# Nanobody variants against diaminobutyrate-2-oxoglutarate aminotransferase

The target is diaminobutyrate-2-oxoglutarate aminotransferase from Gammaproteobacteria.

Target sequence: MHTCEDLIRVFNALFLNTEATELEGGGVEPIYQPSTGAGRAHKIVFTSDYFSSGLHEVAHWCLAGKERRKQIDFGYWYNPDGRTAVQQQEFERVEVKPQAIEWFFSKSVGIKFRVSADNLQNDLGASVAFKRAVYTQTLAYIQNGLPTRAARFSEALREFYRKAPLSNENFSYSDL

Starting nanobody, numbered sequentially along the chain: EVQLVESGGGLVQAGGSLRLSCVASGITIGRLLIAWYRQPPGNERDWVATILFRIIQYADSVKGRFTVSRDNAKNTLYLQMNSLEPEDTATYYCWDFDNKIWGQGTLVTVSS

Backbone model:
């Protein structure tokens, strides 16, 4: 069973005191909220208490640099009127690394990863080019290692969910 | 009802060791997100270490000197403190993140 409460526990065990950052579910929209003062933690808020949404937001946080983590970040919203081809290409370029990391997290907890290239109302699906980029990036992370915070979170998830270490064999393009 | 009770504090000379215990009742300690904090005299509580299953994190000031461990059969969390320094003098507390419960604390005094 995968509960958001357990996801929050694993995140907070690693990062609440070492990075002054906590994970919180139940938001209307995803948002990163930097601390408002001394003794207050930064917050990563994910939407609707969906487990996979929590993994997604943590993946983005793991890539955010120190200066970016001092700012409010409202996350990634669907576009109800659809994206132009240029806007879609930009979205896909920004999402390659976070979704490759999310794939690692998904394998670390034993759930299916689904590539997300669009919002729900347009149902455009992920392009072949985007899926190939995510796969290529995942292979690069296997060979070169994940960013530090992502590597720590992936390892903690595997320990909590009792999963074996990940290798090339765990990631297949046909699953995307 | 959930309770945390610390023990094992006392007076020790610098360079010495102590082992603190935190006994839980009303819940199973093995599944808790739980931490050690300490409050030096006249100061605020400082984080010392956190444990969830095998996930353990330490404050930089205690890394390499303090070790957290757990005995699930006794429902007890331990803090092994080695190479103690006068700056480690504090009242040591357990904190349960889920139930938001502090223990009563146990005083550690490190003399020079």
């Amino acid at each position: 069973m995968h509960t958001c409460e357990d996801l929050i526990r694993v995140f907070n065990a690693l990062f609440l005191n070492t990075e002054a950052t906590e994970l919180e579910g139940g938001g209307v929209e995803p948002i990163y909220q930097p601390s408002t003062g001394a003794g207050r933690a930064h917050k990563i808020v994910f939407t609707s208490d969906y487990f996979s949404s929590g993994l997604h937001e943590v993946a983005h946080w793991c890539l955010a640099g120190k200066e970016r983590r001092k700012q409010i970040d409202f996350g990634y919203w669907y576009n109800p009127d659809g994206r132009t081809a240029v806007q879609q290409q930009e979205f896909e370029r920004v999402e390659v690394k976070p979704q490759a990391i999310e794939w690692f997290f998904s394998k670390s907890v034993g759930i299916k990863f689904r590539v997300s290239a669009d919002n729900l109302q347009n149902d455009l699906g992920a392009s072949v080019a985007f899926k190939r980029a995510v796969y290529t990036q995942t292979l690069a992370y296997i060979q070169n290692g994940l960013p530090t915070r992502a590597a720590r979170f992936s390892e903690a998830l595997r320990e909590f969910y009792r999963k074996a270490p990940l290798s090339n064999e765990n990631f297949s393009y046909s699953d995307l | 009802e959930v309770q945390l009770v610390e023990s094992g504090g006392g007076l020790v000379q610098a360079g010495g060791s102590l082992r603190l215990s935190c006994v839980a009742s009303g819940i199973t300690i093995g599944r808790l997100l739980i931490a050690w904090y300490r409050q030096p005299p006249g100061n605020e509580r400082d984080w010392v270490a956190t444990i969830l299953f095998r996930i353990i994190q330490y404050a930089d000031s205690v890394k390499g000197r303090f070790t957290v461990s757990r005995d699930n059969a006794k429902n007890t969390l331990y803090l092994q403190m080695n190479s103690l320094e006068p700056e480690d003098t504090a009242t040591y507390y357990c904190w349960d993140f889920d139930n938001k419960i502090w223990g009563q604390g146990t005083l550690v005094t490190v003399s020079s």

All structures and effects on binding are computational judgments drawn from predicted interfaces, not measurements.

## Leu33→Phe and Ile55→Phe

This variant ranks worse than the starting design. In that design, CDR1 Leu33 rests on target Ala13, and CDR2 Ile55 meets target Leu14 and Ala156. Aromatic rings may be too bulky against these helical surfaces, but the variant has no reliable pose to confirm it.

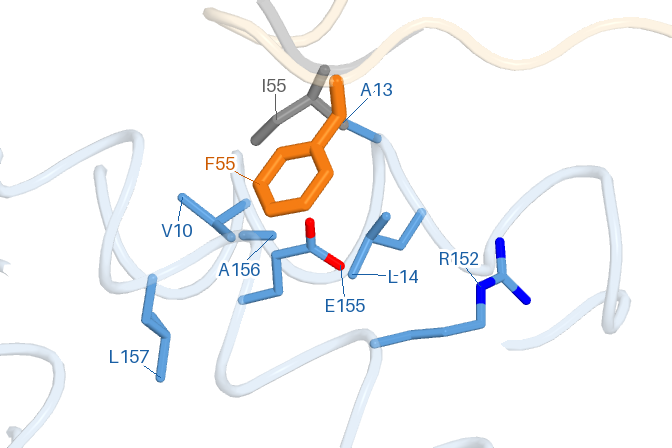
Ile55→Phe overlaid on the earlier pose near target Leu14 and Ala156, with the old side chain gray, the new one orange and target residues blue. The close-ups each come from a single predicted structure, whose polar contacts are dashed; some don't hold up in repeat predictions, and the text doesn't count them.

## Leu52→Trp and Asp98→Gln

The pair is predicted to diminish binding sharply. CDR2 Leu52 normally sits against target Arg9, Val10, Ala13 and Phe160, while CDR3 Asp98 forms a salt bridge with target Arg9. Tryptophan may overfill the first site, and glutamine removes the charge at the second. No convincing complex emerges.

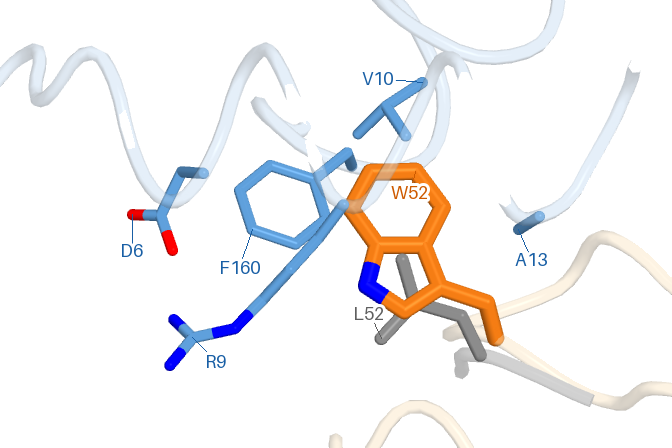
Leu52→Trp overlaid on the earlier pose beside target Arg9, Val10, Ala13 and Phe160.

## Leu52→Gly and Asp98→Gly

This variant ranks far worse, and its placement is uncertain. Glycines supply neither the hydrophobic packing of binder Leu52 nor the charge that Asp98 offers target Arg9. Either loss could explain the drop.

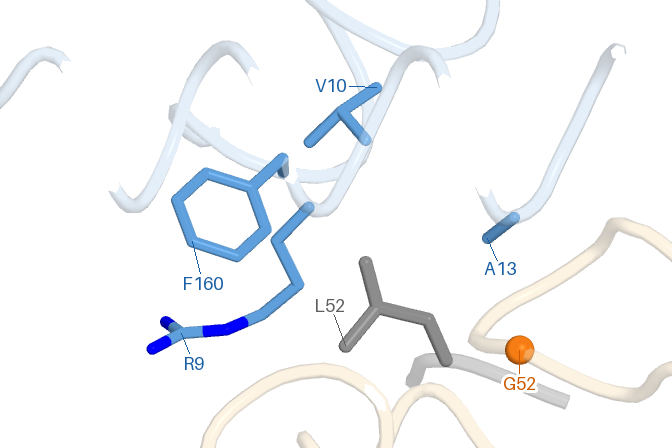
Leu52→Gly with target Arg9, Val10, Ala13 and Phe160.

## Arg54→Gly and Phe97→Tyr

These changes are computed to be unfavorable. Glycine gives up the salt bridge and packing between CDR2 Arg54 and target Glu159, while tyrosine adds a hydroxyl to the CDR3 ring that lies on target Leu16. The missing charge is a plausible cause, though no dependable pose is available.

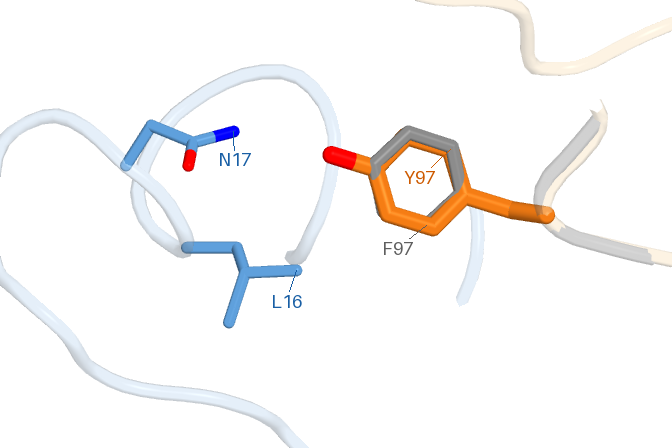
Phe97→Tyr overlaid on the earlier pose near target Leu16 and Asn17.

## Leu33→Trp and Leu52→Lys

Predicted binding diminishes greatly, leaving no credible pose. Both binder leucines contact target Ala13. Tryptophan may crowd that spot, and lysine would bring a positive charge onto a largely nonpolar patch beside target Arg9.

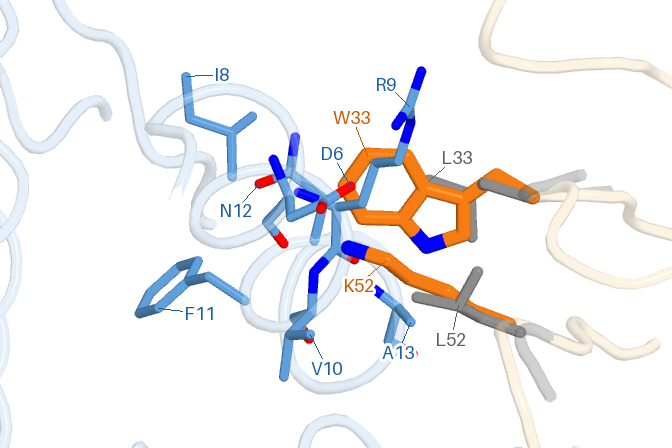
Leu52→Lys and Leu33→Trp overlaid on the earlier pose around target Arg9, Val10 and Ala13.

## Leu52→Arg and Phe53→Leu

The variant ranks far below the working design and cannot be placed with confidence. Arginine at binder position 52 probably suits the patch as poorly as lysine. Next to it in CDR2, leucine replaces a ring that lies against target Phe160.

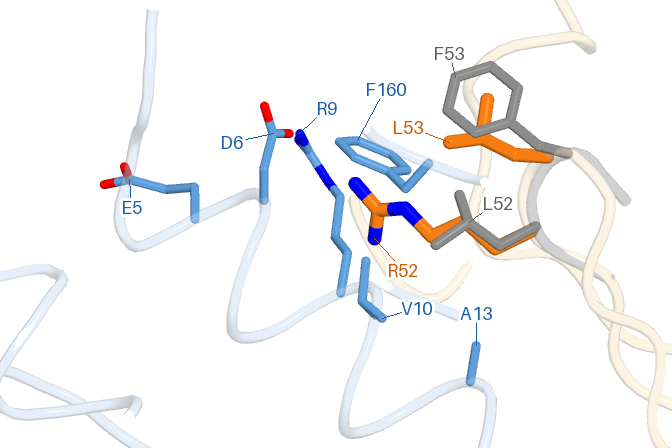
Leu52→Arg and Phe53→Leu overlaid on the earlier pose near target Arg9, Val10 and Phe160.

## Thr50→Ser and Ile55→Val

Together these are computed to be unfavorable. CDR2 Thr50 touches target Ala13 and hydrogen-bonds to Asn17; serine keeps the hydroxyl but drops a methyl. Valine likewise shortens the side chain facing target Leu14 and Ala156. Looser packing is a reasonable guess, with the pose unresolved.

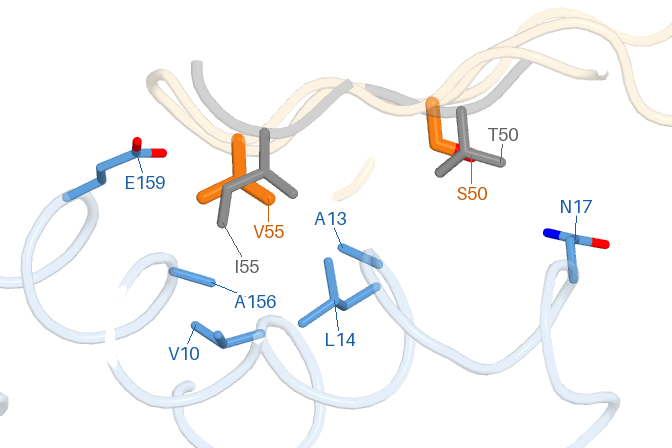
Ile55→Val and Thr50→Ser near target Ala13, Leu14, Asn17 and Ala156.

## Leu33→Ile, Phe53→Tyr and Phe97→Asn

This combination ranks better and becomes the working design. Binder Ile33 stays on target Ala13, and Tyr53 reaches target Glu159 as well as Phe160. Binder Asn97 gives up packing on target Leu16 and only grazes Arg9 and Ala13.

Elsewhere, binder Leu52 trades target Arg9 and Val10 for Leu14 and Ala156, binder Ile55 leaves target Leu14, and binder Arg31 nears the like-charged target Arg162. These mixed effects do not clearly explain the gain, and no single change can take the credit.

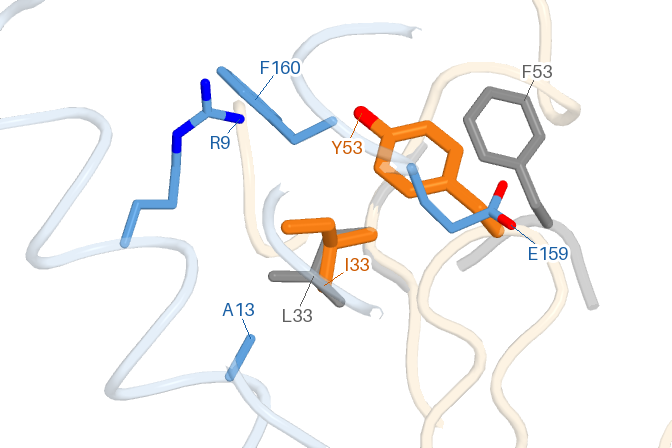
Leu33→Ile and Phe53→Tyr near target Ala13, Glu159 and Phe160, with the old binder overlaid on the new pose.

## Ile33→Leu and Ile56→Leu

The pair is predicted to boost binding, and both changes are kept. The pose shifts, and the restored binder Leu33 covers target Arg9 and Asn12 in addition to Ala13. CDR2 position 56 has no consistent target contact with either residue.

Binder Thr50 gains packing on target Ala13, binder Leu52 returns from target Leu14 and Ala156 to Arg9 and Val10, and binder Arg31 moves away from target Arg162. Better seating on the helix bearing Ala13 may account for the improvement.

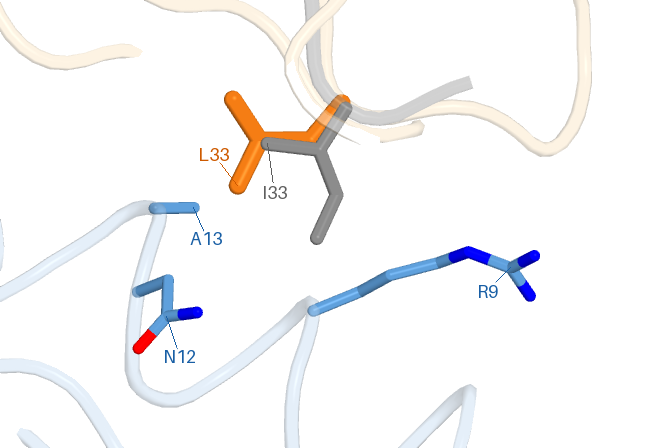
Ile33→Leu beside target Arg9, Asn12 and Ala13, with the old binder overlaid on the new pose.

## Leu52→Gly and Tyr53→Phe

These changes are computed to be strongly unfavorable, with no trustworthy pose. Phenylalanine merely restores the original ring facing target Phe160. Suspicion therefore falls on the glycine, which strips away the binder side chain spanning target Arg9, Val10, Ala13 and Phe160.

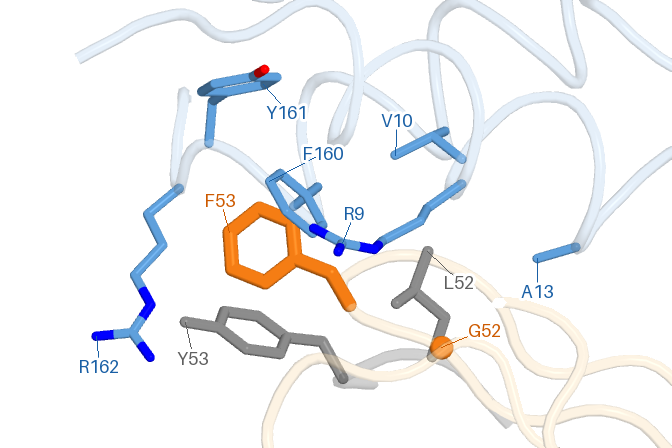
Leu52→Gly and Tyr53→Phe overlaid on the earlier pose near target Val10, Ala13 and Phe160.

## Leu33→Lys, Leu52→Gln and Ile55→Trp

This variant ranks far worse and finds no well-defined placement. Lysine puts a positive charge where binder Leu33 meets target Arg9, and glutamine makes position 52 polar. Tryptophan adds bulk where binder Ile55 now lies against target Val10 and Ala156. Any of these could disrupt the hydrophobic center.

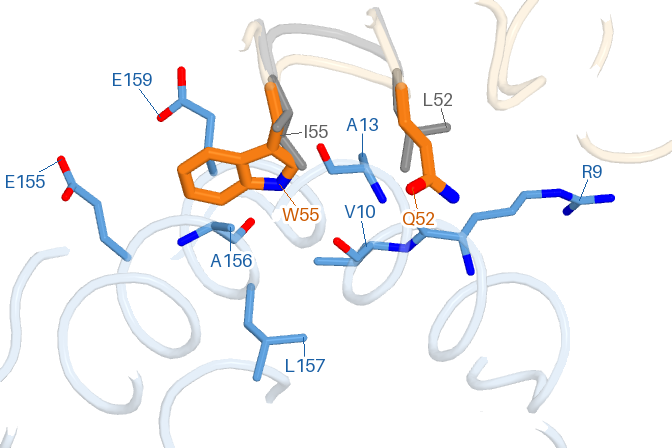
Ile55→Trp and Leu52→Gln overlaid on the earlier pose near target Val10, Ala13 and Ala156.

## Ile34→Leu and Tyr53→Met

Predicted binding gets a boost, and this variant becomes the working design. CDR1 position 34 makes no lasting target contact before or after, while binder Met53 keeps the packing on target Phe160. Binder Arg54 gains a hydrogen bond to the backbone of target Phe160 and packs against Arg162. Flexible methionine may let its neighbor settle closer, although an indirect effect of Leu34 is also possible.

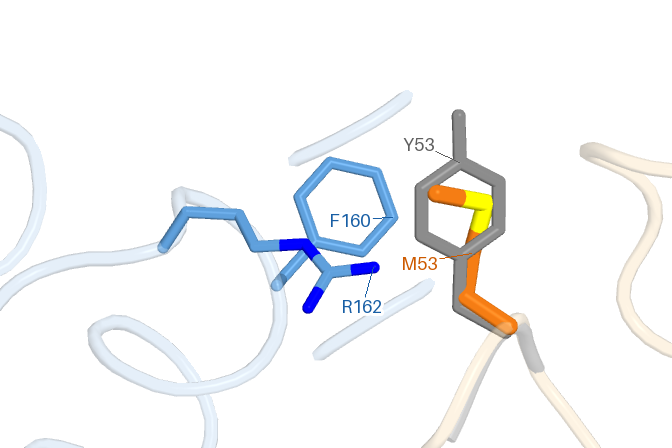
Tyr53→Met beside target Phe160 and Arg162.

## Arg31→Tyr and Arg54→His

The pair is predicted to diminish binding substantially. CDR1 Arg31 had a salt bridge with target Asp6, despite lying near target Arg9. Tyrosine instead hydrogen-bonds to Asp6 and packs on target Asp6, Arg9 and Phe160.

Binder His54 retains packing and a backbone hydrogen bond at target Glu159, but loses the salt bridge, the bond to Phe160 and the contact with Arg162. Binder Ile55 also leaves target Val10. The lost charge pairs seem to outweigh the added packing and the relief from nearby positive charges.

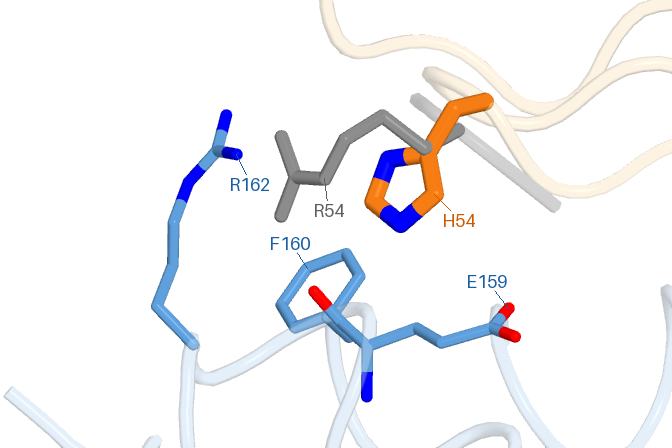
Arg54→His with target Glu159, Phe160 and Arg162.

## Met53→Tyr and Asp98→Glu

This variant ranks worse. Binder Tyr53 still contacts target Phe160, and Glu98 preserves both the packing and the salt bridge with target Arg9. However, binder Arg54 loses its hydrogen bond to the target Phe160 backbone. That bond arrived alongside Met53, which supports a role for methionine, though the longer acid may also carry a cost.

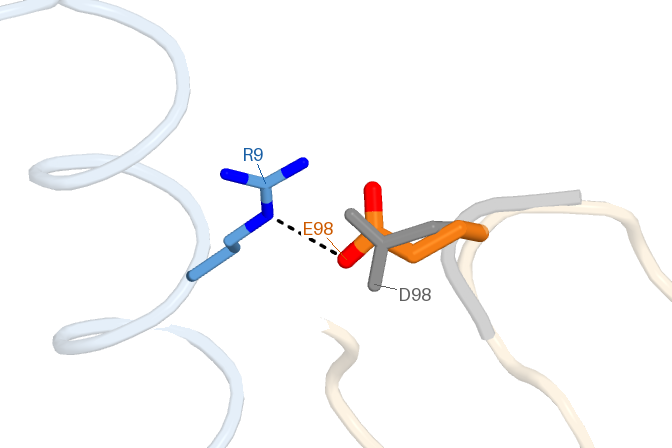
Asp98→Glu beside target Arg9.

## Met53→Pro and Asn97→Tyr

The variant ranks about level with the working design, so neither change is adopted. Binder Pro53 maintains contact with target Phe160. Where binder Asn97 only brushes target Leu16, tyrosine packs against it and hydrogen-bonds to Asn17. These added contacts bring no net gain; they may count for little, or proline may offset them.

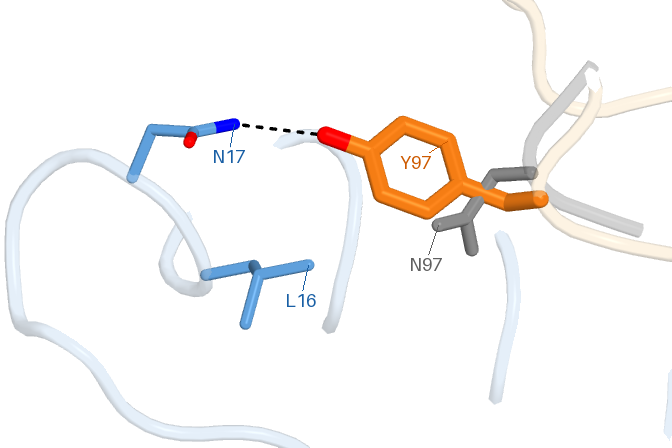
Asn97→Tyr near target Leu16 and Asn17.

## The final design

The best design carries Ile34→Leu, Phe53→Met, Ile56→Leu and Phe97→Asn. It ranks far better than the start and has a confidently predicted interface.

Final sequence: EVQLVESGGGLVQAGGSLRLSCVASGITIGRLLLAWYRQPPGNERDWVATILMRILQYADSVKGRFTVSRDNAKNTLYLQMNSLEPEDTATYYCWDNDNKIWGQGTLVTVSS

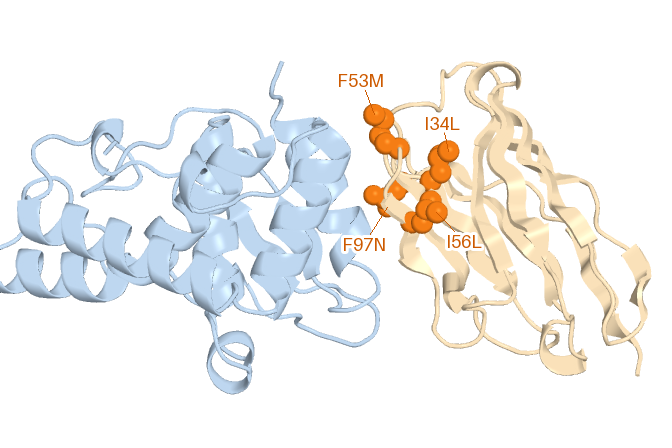
The final complex, with the target pale blue, the binder pale orange and side chains that differ from the start as orange spheres.

## What the predictions favor

The predictions favor medium-sized aliphatic side chains on the target's helical patch around Val10, Ala13, Ala156 and Phe160, supplied by binder Leu33, Leu52 and Ile55. Leu52 looks the most sensitive: every variant replacing it ranks far worse, although each also carries other changes. Avoid glycine, polar or charged residues there, and large aromatics at any of these positions.

Around this center, the favored designs keep complementary charges: binder Arg31 with target Asp6, binder Arg54 with target Glu159, and binder Asp98 with target Arg9. Binder Thr50 adds packing on target Ala13. Framework Tyr37 and Trp47 engage target Asn17, and binder Gln57 hydrogen-bonds to target Arg152, but these last three binder positions remain untested.

Binder position 53 accepts varied side chains against target Phe160, with methionine appearing preferable to tyrosine, and position 97 does not seem to need a ring. Above all, the predictions favor preserving the aliphatic center and its surrounding salt bridges.